# An antibody against a DUF6471 domain

An aspartate in a short loop between two helices was the most distinctive residue of this site, with lysines and nonpolar side chains close by. The target was a DUF6471 domain-containing protein from Campylobacterota, possibly a single domain of it, and the binder was an antibody Fv.

Target sequence: MNKEEVTKHVKQVIKMEMLKKDINFVELRKMMEEKGYNYSLDAIRQKVGRGTYDARFLFEFTDSLDLDVKFVDKE

Starting design: VH: QVQLQQSGPELVRPGVSVKISCKGSGYNIKLYSTHWVKQSHAESLEWIGVILPLIDASNYNQKFKDKATMTVDISSSTAYLELARLTSEDSAIYYCAREIGLTERGFYWGQGTLVTVSS VL: DIVMTQTPKFLLVSAGDKVTITCKASQSVSNYLTWYQQKPGQSPKLLIYYASNRYTGVPDRFTGSGYGTDFTFTISTVQAEDLAVYFCQQRYSLPRTFGGGTKVEIK

In silico complex, binder last:
């Protein structure tokens, strides 16, 4: 994958989970705050919208949605 | 107050397409997901898909991926469902819906749009 | 897809009777289970969310319970105005899926 395809995939990871939980950014912020992860609404919107979040944010996001992160082998 | 106002009934011939509108008022349509649901008869509800403009994301029920296209026009606060190459199987009431809120979870439904495909 | 099996399909009851409707999910949906009421000629209306919480303005006679795969919806003392089709919906995964509906008629 080139850089643009990687960025699209990174955005898609968060977006699909938000669609599954039927949540918007206000709700995501509240769920994250309940777990002790404090971000402004604008910070969350930018991280998800730009695909510029780091691994810490990804794990904070998945913890807030009660998700585990798993790596599976291709093939 | 949140309102979902759908376009009126459609009587169409097989093979054409139809585009149903759902005007959302009292909220920012960009920030909320819009769902679409088909009701073929009184006891049959099928989820078509969801679209959330804010994150440029959508997901379709696999059954409808080649039939339905969802779009949102943010400037007019209107969601659209386009149904392609209609057959009698597509005759149904089509609903748009929005998530009710942050604490109470479920759909707030539009009034429905009857689509009748006749020969 | 998560299949929601709703029973019974039809109930004919008298006013004052207890109505019990069940939904069984093909896999766990946690408490992400919603009940809707659809009166004749109307769009569905939310009654119960998160399996057991009544939506604002819903009368006490409507209750829900369950977790995981087995869910129950009850009308403790049915009234003539409760004539409707009732649906469960899982909100755990995509696609969202509905039970097949239960038509409740009053004698």

All structures and outcomes here were computed, and no affinity was measured. Residues are numbered sequentially along each chain, and antibody residues are marked heavy or light. Each round altered the baseline, the best design up to that point.

At the start, target Asp22 took hydrogen bonds from heavy Ser33 and His35 and formed a salt bridge with light Arg91. Heavy CDR2 lay across target Lys15, Met16, Met18, Leu19 and Phe25.

## The two CDR3 loops

The first round, light Leu94Ile, was predicted to be deleterious. The leucine had packed against target Leu19 and Lys20, whereas the variant could not be placed reliably on the target. Isoleucine is similarly nonpolar but branches nearer the backbone, so shape may have mattered.

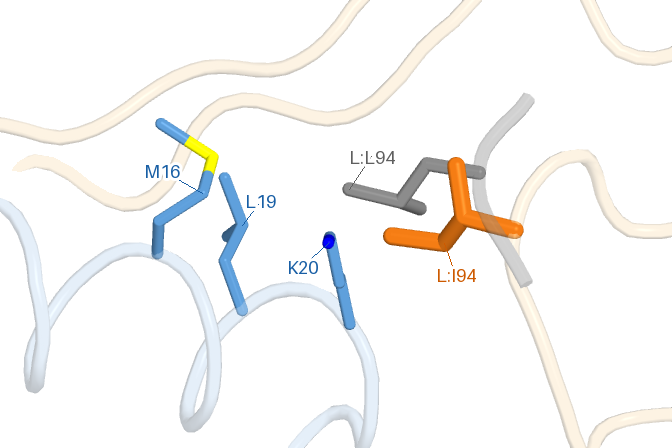
Light Leu94Ile beside target Met16, Leu19 and Lys20, with the old side chain gray, the new one orange and target residues blue. The close-ups each come from a single predicted structure, whose polar contacts are dashed; the description keeps to bonds found in a majority of the models.

With heavy Arg105Met, predicted affinity was far lower. The arginine had made a salt bridge with target Glu27 and a hydrogen bond to the backbone of target Asp22. A methionine side chain can do neither, which plausibly explained why no dependable binding arrangement emerged.

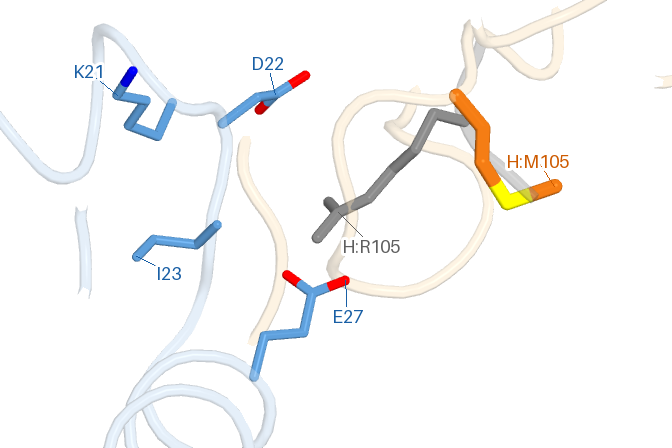
Heavy Arg105Met, laid onto the earlier design's pose, near target Asp22 and Glu27.

Heavy Glu99Ile made the modelled interaction stronger and became the baseline. The glutamate had pressed against target Asp22, putting like charges together. Isoleucine kept the packing without the charge, and relief of that repulsion probably outweighed the loss of packing between heavy Leu102 and target Glu27, and between light Leu94 and target Leu19.

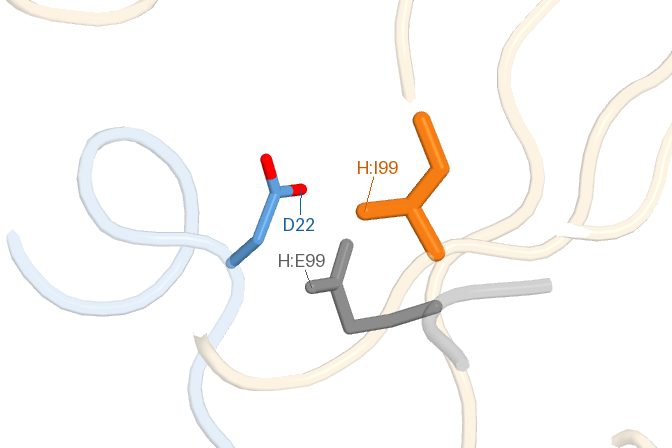
Heavy Glu99Ile next to target Asp22.

## Around the lysine-bearing helix

Heavy Ala57Leu + light Arg91Phe lowered predicted affinity. Where the alanine had only grazed target Leu19, the leucine packed on target Lys15 and Met16. The phenylalanine rested on target Lys21, giving up the arginine's salt bridge to target Asp22.

Light Tyr92 gained a backbone hydrogen bond to target Lys21, but heavy Ile55 lost its own to target Lys15, and light Arg96 lost a salt bridge to target Asp22. Leaving the aspartate without these positive partners was a likely cost, although neither substitution was tested alone.

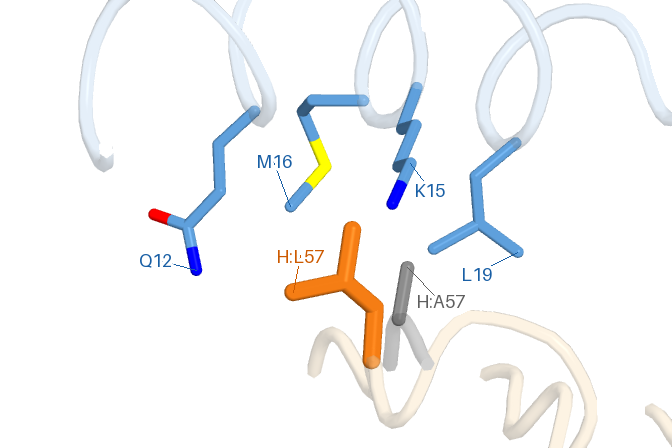
Heavy Ala57Leu among target Gln12, Lys15, Met16 and Leu19.

For light Leu94Gln, the modelled interaction got weaker. The baseline leucine packed on target Lys20, and the glutamine variant yielded no trustworthy pose. Much of a lysine side chain is hydrocarbon, and a polar amide may have suited that surface less well.

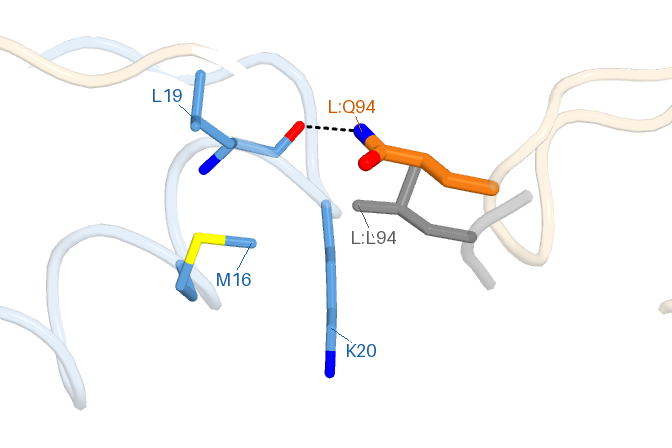
Light Leu94Gln near target Met16, Leu19 and Lys20.

Light Leu94Val was predicted to be deleterious. Again, the leucine's contact with target Lys20 gave way to an uncertain placement of the antibody. Taken together, the isoleucine, glutamine and valine results suggested that this position depended on leucine's particular reach and shape along with its nonpolar character.

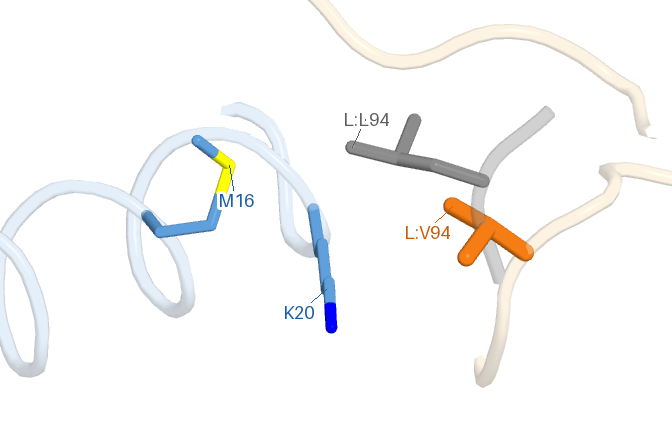
Light Leu94Val near target Met16 and Lys20.

Predicted affinity was lower with heavy Asn59Pro + light Arg96Ala. The arginine had packed on target Lys20, hydrogen-bonded to its backbone and paired with target Asp22, while the alanine made no stable contact. The proline touched target Leu19 instead of Met16.

The whole pose shifted: the backbone hydrogen bond of heavy Ile55 moved from target Lys15 to Gln12, and light Tyr32 and Arg91 gained packing on target Met31 and Asp22, respectively. Losing the arginine could explain the result, but so could proline's constraint on the backbone.

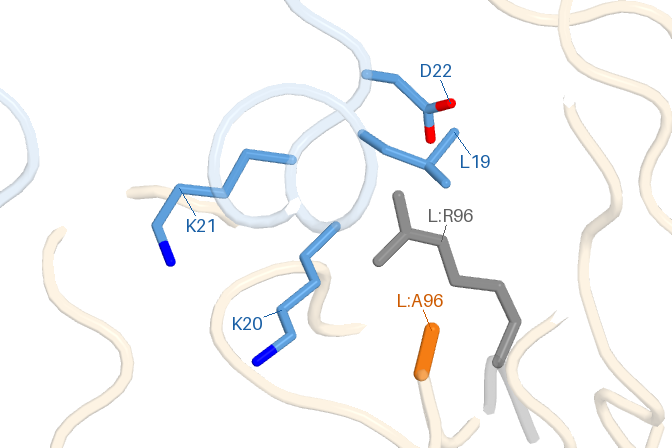
Light Arg96Ala beside target Leu19, Lys20, Lys21 and Asp22.

Heavy Asn59Tyr was predicted to be neutral, leaving the baseline in place. Both side chains packed on target Met16, so there appeared to be room for a ring but little to gain from one.

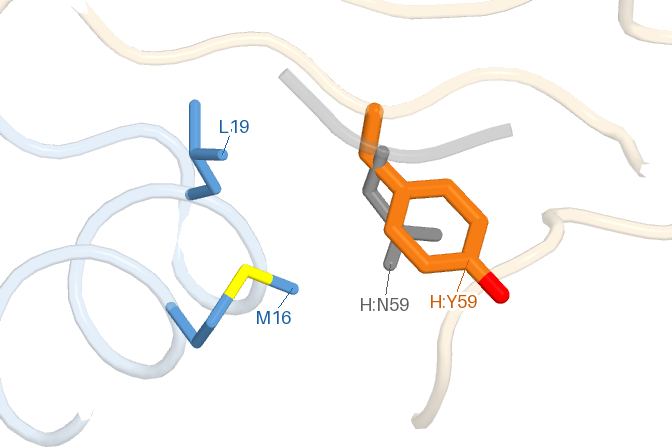
Heavy Asn59Tyr near target Met16 and Leu19.

## Heavy CDR3 and CDR2

Heavy Glu104Val + Phe107Leu made the modelled interaction much stronger, and both were carried forward. Neither position held a steady contact with the target, before or after. Elsewhere, heavy Ser33 gained packing on target Asp22 and heavy Leu52 on target Asn24, while heavy Ile55 traded packing on target Lys15 for Leu19.

These small changes did not explain so large an effect. An altered loop conformation or the removal of a negative charge might have contributed, and the credit could not be divided between the substitutions.

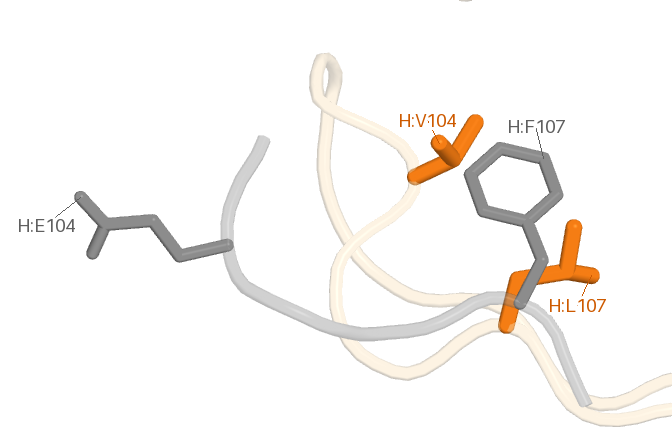
Heavy Glu104Val + Phe107Leu, with the old binder laid onto the new pose and no target residue close enough to draw.

Heavy Leu54Asp was predicted to be beneficial and joined the baseline. The leucine had packed on target Asn24 and Phe25. The aspartate kept the first contact and hydrogen-bonded to the backbone of Phe25. Backbone NH groups at the start of a helix often lack partners, which probably made a short hydrogen-bond acceptor suitable here.

Heavy Ile55 also regained packing on target Lys15, and heavy Asp56 made a backbone hydrogen bond to that lysine. Heavy Ile100 and Leu102 lost contact with target Glu27 and Met31, respectively.

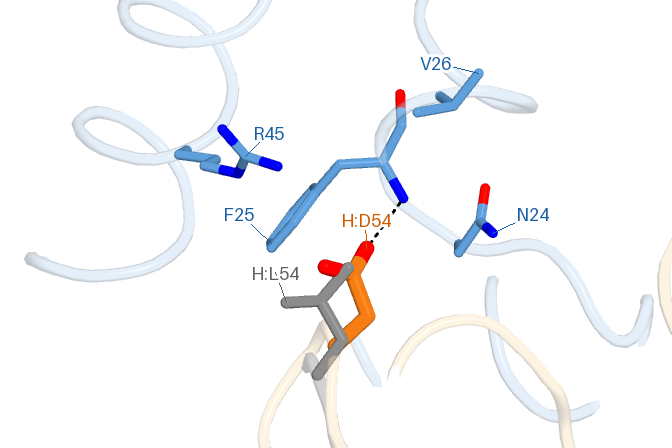
Heavy Leu54Asp with target Asn24, Phe25, Val26 and Arg45.

Predicted affinity was about the same with heavy Leu102Tyr, which was not kept. The tyrosine preserved the packing on target Lys21, added a hydrogen bond between their backbones and reached target Met31. The contacts did not show why these additions brought no benefit.

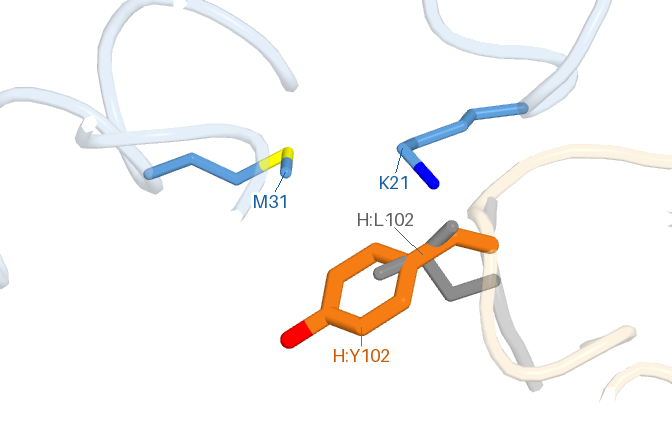
Heavy Leu102Tyr beside target Lys21 and Met31.

The modelled interaction weakened with heavy Leu52Phe + Asp54Asn. The phenylalanine extended the leucine's packing on target Leu19 and Asn24 to Asp22 and Ile23, and the asparagine made the same contacts as the aspartate. Heavy Asp56 gained a salt bridge to target Lys15 and heavy Ile100 touched target Glu27, but heavy Ser33 stopped packing on target Asp22, as did heavy Ile55 on target Lys15.

The ring may have crowded the target loop, or the uncharged amide may have been a poorer partner for the backbone. This round could not distinguish the two.

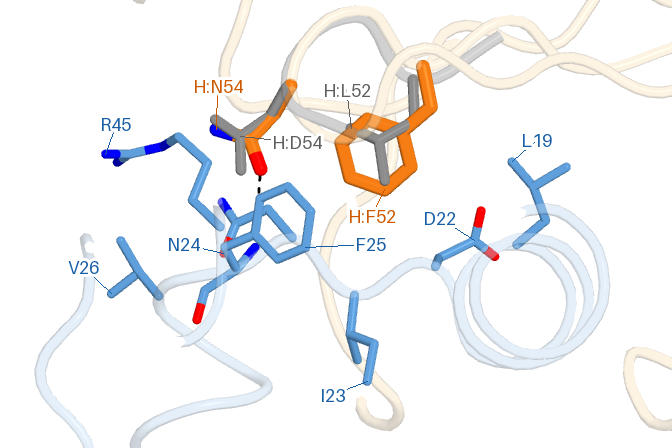
Heavy Leu52Phe + Asp54Asn along target Leu19, Asp22, Ile23, Asn24 and Phe25.

Heavy Ser58Glu left predicted affinity essentially unchanged, and the serine stayed. Either residue merely brushed target Leu19, so the added charge apparently found nothing to pair with.

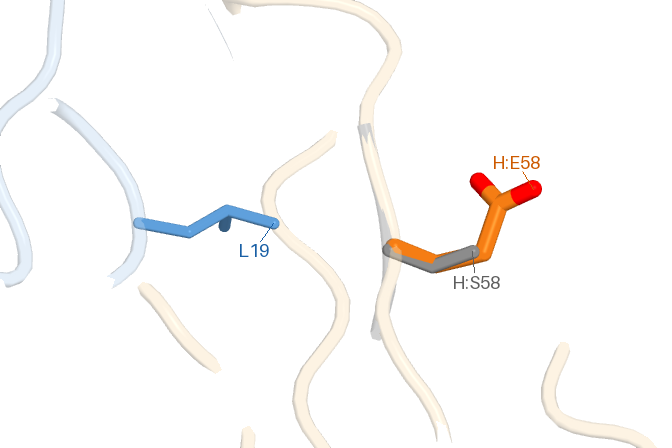
Heavy Ser58Glu near target Leu19.

## Heavy CDR3 along the aspartate loop

Heavy Ile100Met + Gly101Asn was predicted to be neutral and was not adopted. The methionine packed on target Glu27 instead of Ile23 and Asn24, and heavy Leu52 also lost its contact with Asn24. The asparagine retained the glycine's hydrogen bond to target Asp22. Because that bond joined backbone to backbone, it presumably needed no particular side chain.

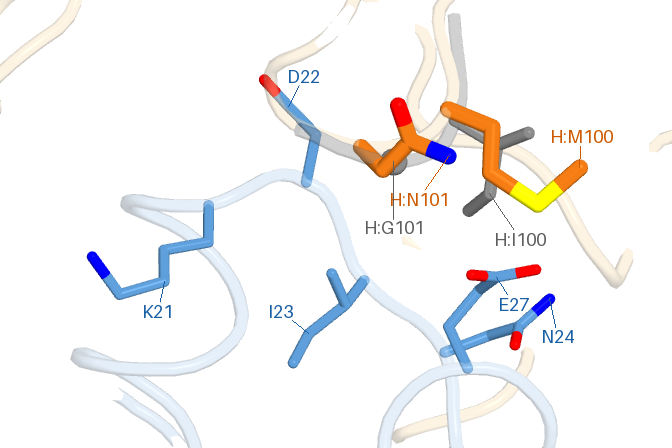
Heavy Ile100Met + Gly101Asn beside target Asp22, Ile23, Asn24 and Glu27.

With heavy Ile99Ala, the modelled interaction was about as strong as before, and the isoleucine remained. Packing on target Asp22 dwindled to a faint touch. Heavy Ile100 exchanged target Ile23 for Glu27, and heavy Asp56 lost its backbone hydrogen bond to target Lys15. That alanine served about as well supported the inference that the earlier gain here came from removing glutamate's charge.

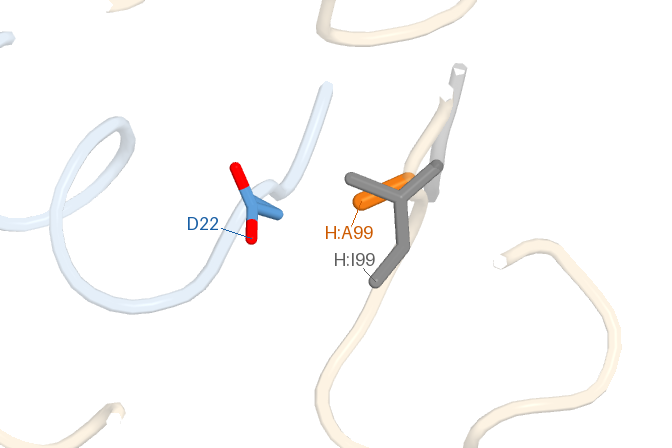
Heavy Ile99Ala next to target Asp22.

## The whole interface

The best design carried heavy Leu54Asp + Glu99Ile + Glu104Val + Phe107Leu. Its predicted affinity was far higher than that of the starting design, and its interface was modelled with confidence.

Final design: VH: QVQLQQSGPELVRPGVSVKISCKGSGYNIKLYSTHWVKQSHAESLEWIGVILPDIDASNYNQKFKDKATMTVDISSSTAYLELARLTSEDSAIYYCARIIGLTVRGLYWGQGTLVTVSS VL: DIVMTQTPKFLLVSAGDKVTITCKASQSVSNYLTWYQQKPGQSPKLLIYYASNRYTGVPDRFTGSGYGTDFTFTISTVQAEDLAVYFCQQRYSLPRTFGGGTKVEIK

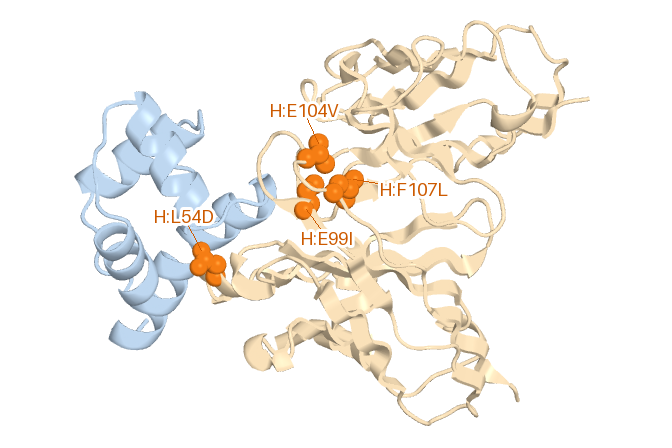
The final complex, with the target pale blue, the binder pale orange and side chains that differ from the start as orange spheres.

The predictions favored surrounding target Asp22 with hydrogen-bond donors and positive charge: heavy Ser33, His35 and the Gly101 backbone, with light Arg91 and Arg96. Heavy position 99 did best uncharged, with either isoleucine or alanine.

Along the target helix from Lys15 to Lys20, they favored nonpolar packing from heavy Val50, Leu52, Ile55 and Ala57, and specifically leucine at light position 94. Aspartate at heavy position 54 suited the backbone of target Phe25. Heavy Val104 and Leu107 helped as a pair, apparently indirectly, while heavy positions 58, 59 and 100 to 102 tolerated some change.

The predictions argued against an acidic side chain beside target Asp22 and against replacing light Leu94. Replacing heavy Arg105 was costly in the starting design, though it was not among the final contacts. Paired substitutions that removed light Arg91 or Arg96, or enlarged heavy Ala57 or Leu52, were also disfavored, and extra contact from a bigger side chain was no guarantee of higher predicted affinity.